User: What chemical problem does this glutaredoxin family protein from Nevskia sp. pose for an 88-residue minibinder?

Target: MADTSALTLLSREGCGLCEEFHEAFAAACPDLLPRLTVADVDSRAGWAGRWGKVIPVLIDDHGTLLCETFFDEHRLRAALADGAGR

Starting binder: RSSYINIVDSKEGKLSTEEIIADVTAEAAKLGLELISASRVEFDPYHDGLRMVFRRPSDGKEFTARVVIAEDENEDESYYKNAQLREN

Computed backbone of the complex, before any changes:
């Protein structure tokens, strides 16, 4: 079963809230950390247009929003559980 | 590390700063907290919002909430995202 889908934290250089989000994710979810990539939201036009004003944003490989702004483990794990049911 | 309480999720709509303060204050009141102050702040180059300080009257402890405020330029709407409450 593929619970190895990518998780992407959309970020930007100098985004202090993005750094805090990343640190909180790493501390709370070591089990998910191998799936995480931190990416520049401006590296793709589709990301910049949709997410550029609302980073930090954590998305799955389908572009589904999992968690945003302030890291929340409960919200993240609930979103992952909902996606698995689909 | 401070404990946190998520008191308001993201809320869309055209809201003034005063309406945002009132909304967050009402949610904090459900937790027994009273607003002491609210001030506009820049959290980083990409995030502006409010730093709101609350007091819990039962024991006198103070808490800080960070509220990120953003505007939808195309529709002239403001929205905000709740921050963690942290004991000062």
């Amino acid at each position: 079963m593929a619970d190895t889908s990518a998780l992407t934290l959309l970020s930007r250089e100098g985004c202090g809230l993005c750094e805090e989000f990343h640190e909180a994710f790493a501390a709370a979810c070591p089990d998910l950390l191998p799936r995480l990539t931190v990416a520049d939201v401006d590296s793709r036009a589709g990301w910049a247009g949709r997410w550029g004003k609302v980073i930090p944003v954590l998305i799955d490989d389908h572009g589904t929003l999992l968690c945003e702004t302030f890291f929340d483990e409960h919200r993240l794990r609930a979103a992952l559980a909902d996606g698995a049911g689909r | 590390r401070s404990s946190y309480i998520n008191i308001v999720d993201s809320k869309e709509g055209k809201l003034s700063t005063e309406e945002i303060i009132a909304d967050v204050t009402a949610e904090a009141a459900k937790l027994g907290l009273e607003l002491i102050s609210a001030s506009r702040v820049e959290f980083d180059p990409y995030h502006d919002g409010l730093r709101m300080v609350f007091r819990r009257p039962s024991d006198g402890k103070e808490f800080t909430a960070r509220v990120v405020i953003a505007e939808d330029e195309n529709e002239d709407e403001s929205y905000y995202k709740n921050a963690q409450l942290r004991e000062n």

Expert: The site mixes exposed backbone around a cysteine-bearing loop with hydrophobic patches and charges of both signs. A binder has to cover nonpolar surface while replacing the hydrogen bonds that water supplies. All structures and outcomes here come from computation rather than measurement.

User: Does A70L+Y80F+K81F improve binding, or is it a liability?

Expert: It improves predicted binding and becomes the working design. On the binder's strands, Leu70 reaches target Val54, Phe80 makes no lasting contact, and Phe81 gives up lysine's salt bridge to target Glu68. Binder Val68 gains target Leu17, and binder Asn82 hydrogen-bonds to target Thr69. Added hydrophobic contact may outweigh the lost bridge.

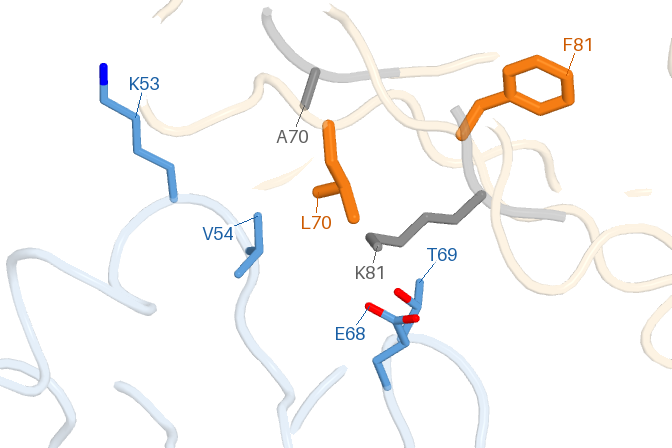
K81F and A70L near target Val54, Glu68 and Thr69, with old side chains gray, new ones orange and target residues blue. Each close-up shows one of several predicted models, with close polar atoms joined by dashes; the description keeps to bonds found in a majority of the models.

User: Does R66L+V68Y render the binder less effective?

Expert: Yes, far less by prediction, with no reliable binding pose. Binder Arg66 pairs with target Glu20, which leucine cannot do. Binder Val68 nestles against target Leu17, Thr69 and Phe70, where tyrosine may be too bulky.

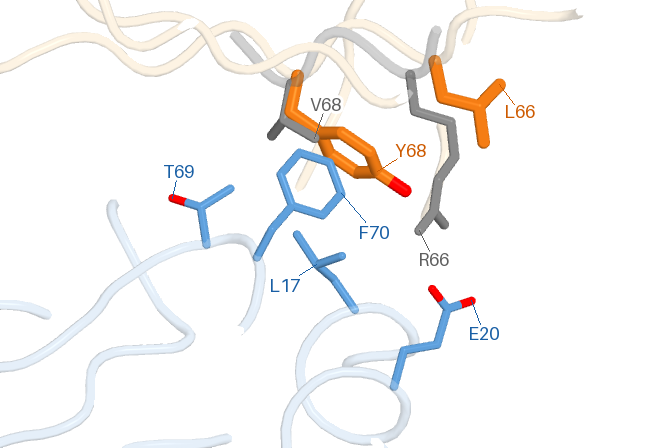
V68Y and R66L beside target Leu17, Glu20, Thr69 and Phe70.

User: What verdict would you give N6Y+D44H?

Expert: Very unfavourable in the model. The binder's strand residues lose their hydrogen bonds: Asn6 to target Asp72, and Asp44 to the backbone of target Gly16 and Leu17. Neither replacement holds a contact, the binder shifts, and its Tyr46 lets go of target Glu13 through Cys15.

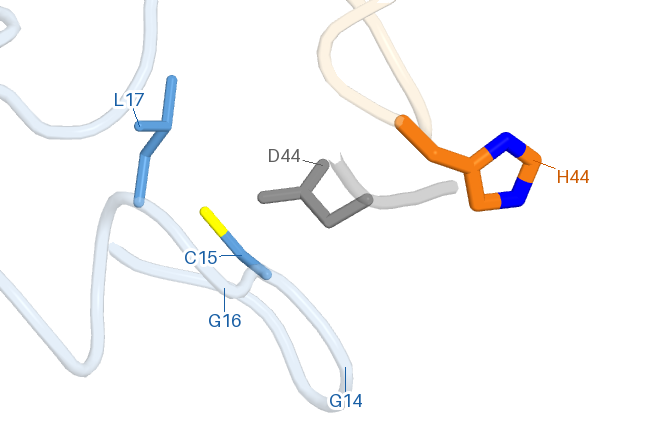
D44H beside target Gly14 through Leu17.

User: Is D44S+Q84W likely to strengthen binding?

Expert: No, it probably weakens it greatly, and no convincing complex emerges. Binder Asp44 sits where a target helix begins, and its carboxylate plausibly caps exposed backbone NH groups; serine is shorter and uncharged. Tryptophan also replaces the binder glutamine resting on target Phe70, so blame is uncertain.

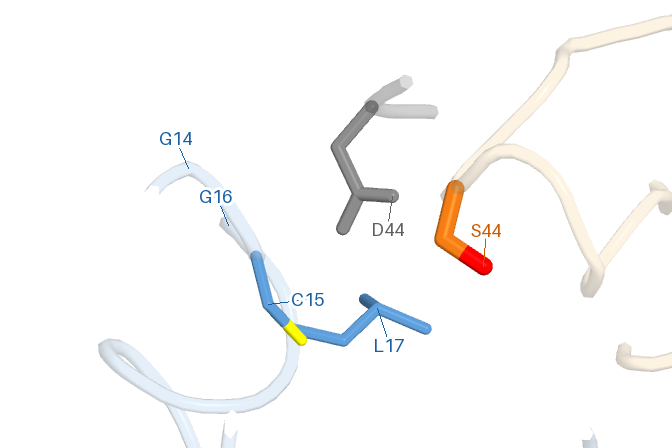
D44S beside target Gly14 through Leu17.

User: Is D44W+Y46F+E71D a gain-of-affinity change?

Expert: No, predicted affinity falls sharply and the placement becomes uncertain. Tryptophan removes that carboxylate, while phenylalanine lacks the hydroxyl that probably bonds binder Tyr46 to target Glu13's backbone. Binder Glu71 only grazes target Lys53 and Val54, making it a less obvious suspect.

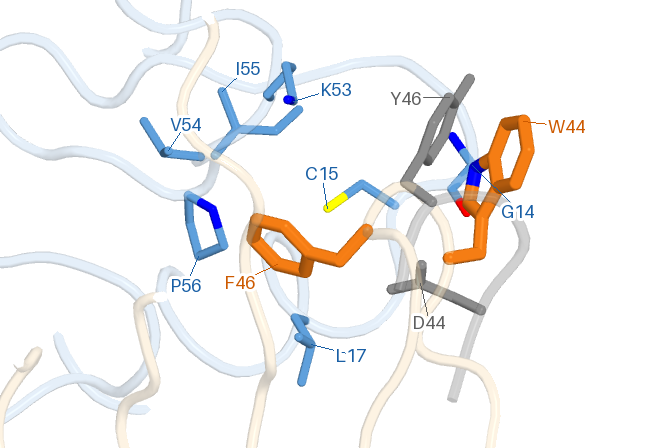
Y46F and D44W near target Gly14, Cys15, Leu17 and Lys53 through Pro56.

User: Does D44E+N82H help or hurt?

Expert: It hurts predicted binding. Binder Glu44 meets target Gly16 and Leu17 only backbone to backbone, and binder Tyr46 swaps target Arg12 through Gly14 for Leu17 and Lys53. Binder His82 lies against target Thr69 without asparagine's hydrogen bond. Keeping the charge at 44 may not make up for the extra length.

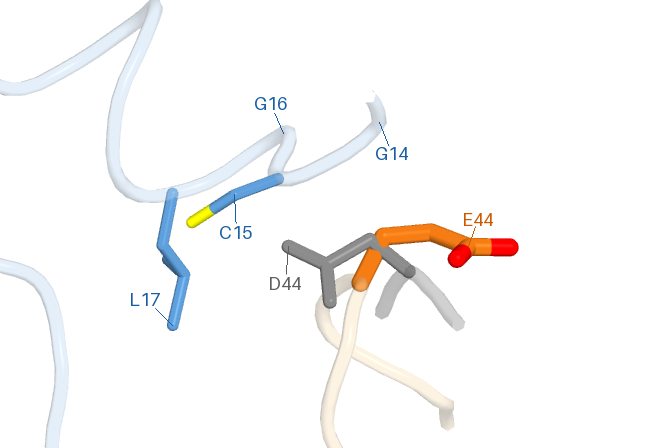
D44E beside target Gly14 through Leu17.

User: Does Y4F+D9G make the binder less effective?

Expert: No, it is predicted to be more effective, and both edits carry forward. Binder loop residue 4 skims target Phe71 either way. Glycine removes binder Asp9's negative charge from near target Asp72, so relieved repulsion is the likelier explanation.

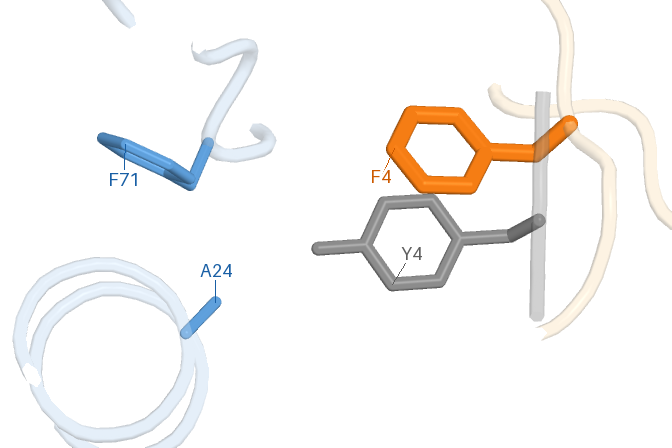
Y4F near target Ala24 and Phe71.

User: What is the verdict on P45Y+Q84W?

Expert: Unfavourable; modelled binding goes down. Binder Trp84 leaves glutamine's place on target Phe70 and merely brushes Phe71. Binder loop residue 45 scarcely reaches target Gly14 before or after, though losing proline could loosen the loop.

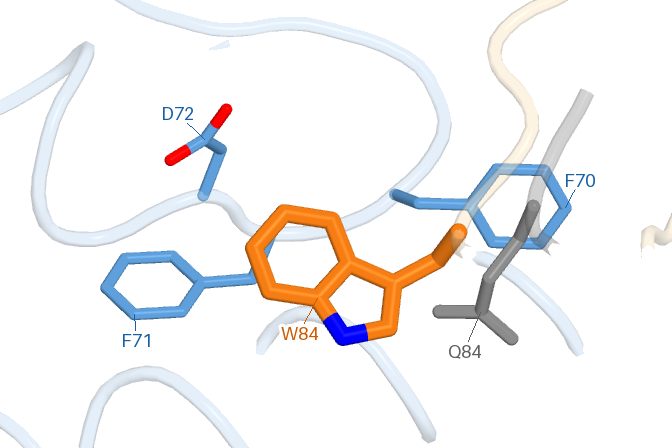
Q84W beside target Phe70, Phe71 and Asp72.

User: Is P45S+V68M likely to strengthen binding?

Expert: No, a large drop is predicted. Binder Met68 keeps valine's partners, target Leu17, Thr69 and Phe70, and binder Ser45 still skims target Gly14. The contacts don't explain the loss, although both replacements are more flexible.

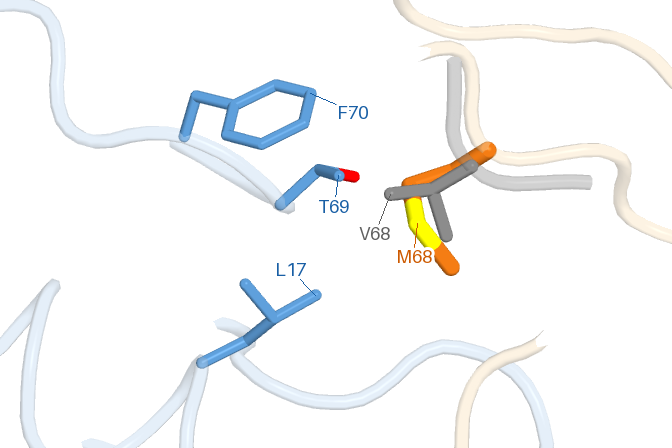
V68M against target Leu17, Thr69 and Phe70.

User: Does H47D+N82R gain affinity?

Expert: No, computed affinity drops steeply. Binder loop residue His47 rests on target Leu17 and bonds to Ile55's backbone; aspartate does neither. Binder Arg82 trades the hydrogen bond to target Thr69 for a salt bridge to Glu68, but nears the like-charged target Arg75. The binder shifts, and its Asp44 loses much of its hold.

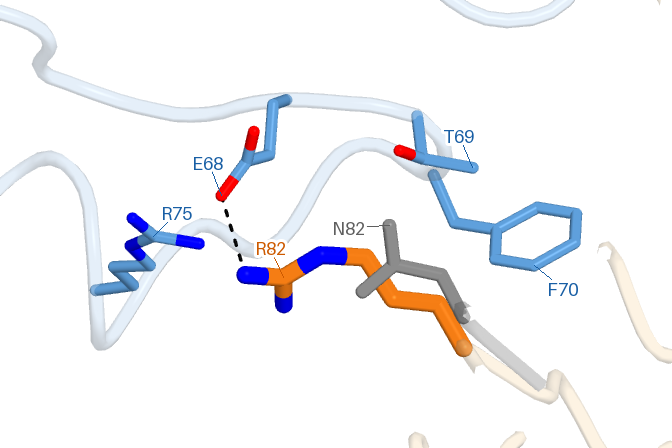
N82R among target Glu68, Thr69, Phe70 and Arg75.

User: Is D44H+N82W an improvement or a liability?

Expert: A severe predicted liability, leaving no trustworthy pose. Rings replace two small polar binder residues: Asp44 at the target helix and Asn82 at target Thr69. Either could disturb closely fitted hydrogen bonds.

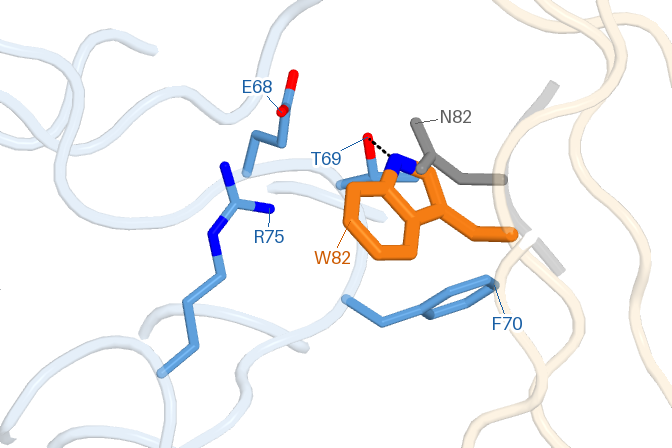
N82W near target Glu68, Thr69, Phe70 and Arg75.

User: Does N6Q+V68F leave the binder less effective?

Expert: Yes, much less in the prediction. Binder Gln6 loses the bond to target Asp72 and just grazes Arg75. Binder Phe68 keeps target Thr69 but loses Leu17 and Phe70, and binder Asn82's hydrogen bond disappears. Both positions seem to suit the smaller residue.

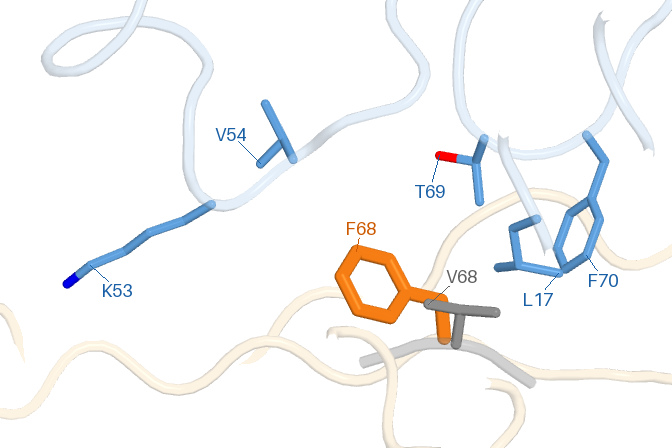
V68F near target Leu17, Lys53, Val54, Thr69 and Phe70.

User: How would you judge Y46T+N82E+Q84I?

Expert: Strongly unfavourable by prediction, with no dependable pose. Threonine probably cannot cover target Arg12, Gly14 and Cys15 as binder Tyr46 does. Binder Glu82 replaces the partner of target Thr69 and may repel target Glu68, while binder Ile84 alters the residue lying on target Phe70.

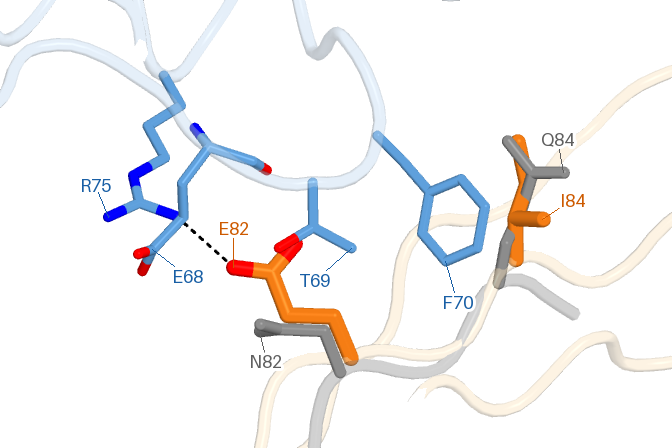
N82E and Q84I near target Glu68, Thr69, Phe70 and Arg75.

User: Is F4Y+Y79R likely to strengthen binding?

Expert: Yes, a large gain is predicted, and this becomes the working design. Restored binder Tyr4 hydrogen-bonds to target Phe71's backbone. Binder strand residue 79 has no steady target contact either way, yet binder Lys11 now pairs with target Glu68, and binder Asp72 pairs with target Arg50 and touches Val54. Arg79 may act indirectly, but the credit cannot be divided.

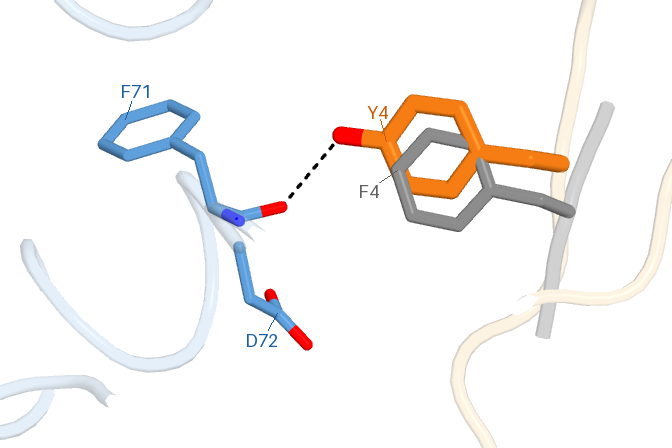
F4Y beside target Phe71 and Asp72.

User: Is K11L+E73K a gain-of-affinity change?

Expert: No, modelled affinity is far lower. Two binder loop residues lose salt bridges: Lys11 to target Glu68 and Glu73 to target Lys53, which now faces another lysine. Binder Asp72 also parts from target Arg50 and Val54. Charge matching appears to matter here.

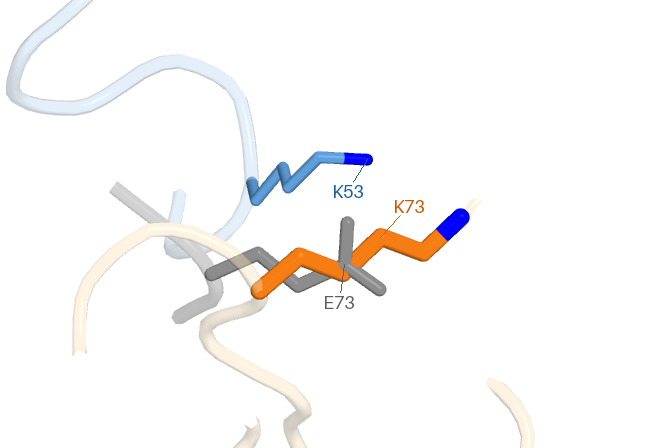
E73K beside target Lys53.

User: Does V8M+R66K improve binding?

Expert: No, it is a predicted liability. Binder Lys66 keeps arginine's contacts with target Glu20 and Phe70, and binder Met8, on a strand, only brushes target Glu68 and Arg75. Binder Asp72 loses its bridge to target Arg50, though the local contacts don't say why.

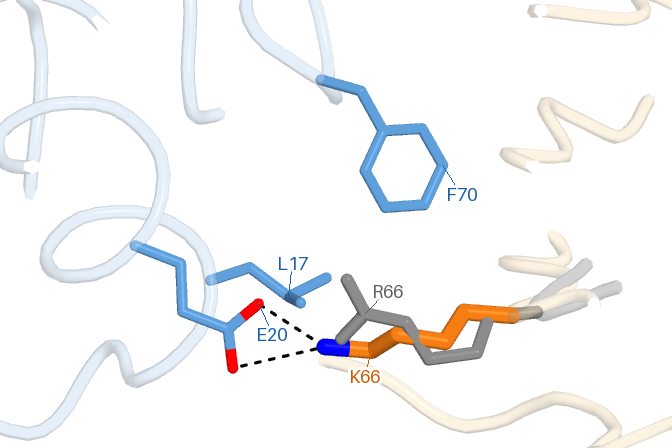
R66K near target Leu17, Glu20 and Phe70.

User: Does L70Q+E73R+Q84I render the binder less effective?

Expert: Yes, predicted binding is much weaker. Binder Gln70 stays peripheral, like the leucine, and Ile84 still meets target Phe70. Binder Arg73 bonds to target Arg50's backbone but forfeits the bridge to Lys53, adding positive charge to a positive patch. Binder Tyr4, Lys11 and Asp72 also lose their polar links.

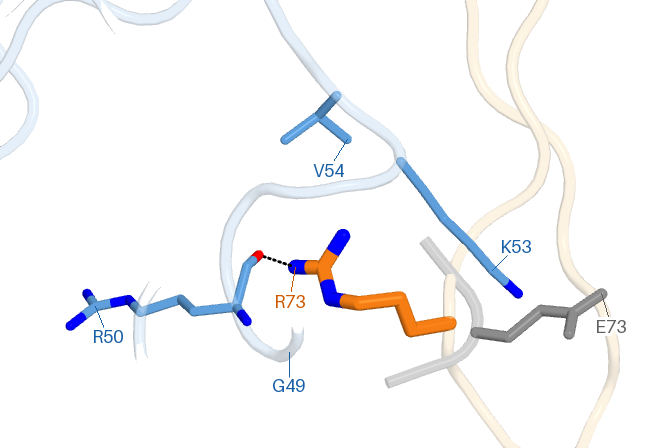
E73R among target Gly49, Arg50, Lys53 and Val54.

User: What verdict would you give D44E+P45R?

Expert: Very unfavourable, as computed. Binder Glu44 keeps the hydrogen bond to target Gly16 but not Leu17, and binder Arg45 finds no partner. Binder Phe43 and Val68 both come off target Leu17, perhaps because the longer acid or the missing proline unsettles the fit.

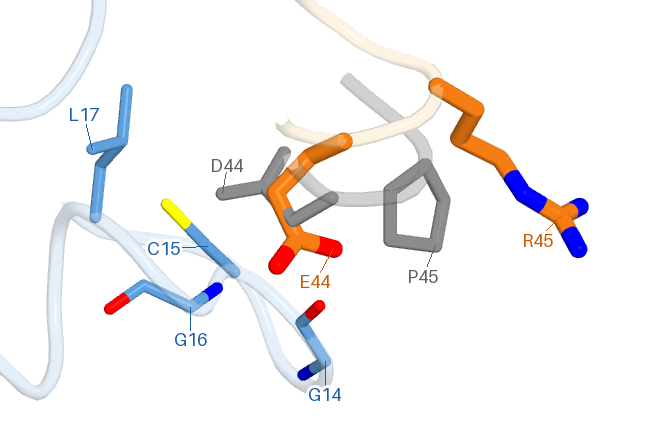
D44E and P45R beside target Gly14 through Leu17.

User: Is P45N+Y46H likely to strengthen binding?

Expert: No, it probably weakens it greatly. Binder His46 only skims target Arg12 through Cys15, losing tyrosine's close fit and its bond to Glu13's backbone, and binder Asn45 holds no contact. A smaller ring on a looser loop may fall short.

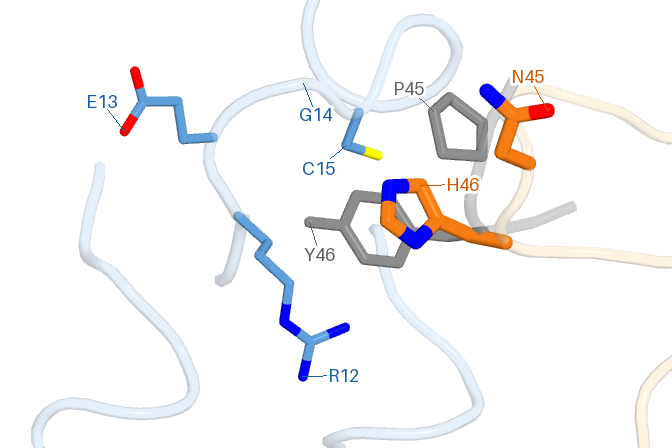
Y46H and P45N beside target Arg12 through Cys15.

User: Which design is best overall?

Expert: The one reached with F4Y+Y79R. It differs from the start by D9G+A70L+Y79R+Y80F+K81F, has a confidently modelled interface and is predicted to bind far better.

Final binder: RSSYINIVGSKEGKLSTEEIIADVTAEAAKLGLELISASRVEFDPYHDGLRMVFRRPSDGKEFTARVVILEDENEDESRFFNAQLREN

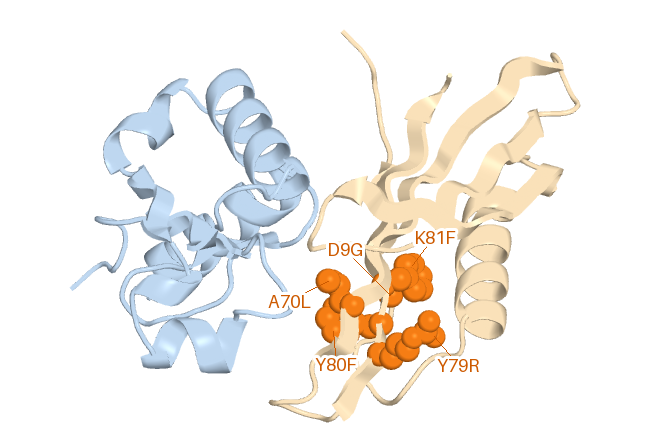
The final complex, with the target pale blue, the binder pale orange and side chains that differ from the start as orange spheres.

User: What does this target want from a binder?

Expert: The predictions favour binder Asp44 at the start of the target helix, Tyr46 along the cysteine loop with Pro45 between them, and His47 bonding to target Ile55's backbone. Binder Phe43 and a compact Val68 cover target Leu17. Binder Tyr4, Asn6 and Asn82 supply hydrogen bonds to target Phe71, Asp72 and Thr69, respectively, and binder Gln84 rests on target Phe70.

They also favour matched charges: binder Arg66 with target Glu20, binder Lys11 with target Glu68, and the binder's acidic Asp72, Glu73 and Glu75 facing target Arg50 and Lys53.

They disfavour replacing binder Asp44, Pro45 or Tyr46, enlarging Val68 or Asn82, and putting positive charge at binder position 73 or, probably, an acid at 9. Every variant combines edits, so these single-position preferences remain inferences.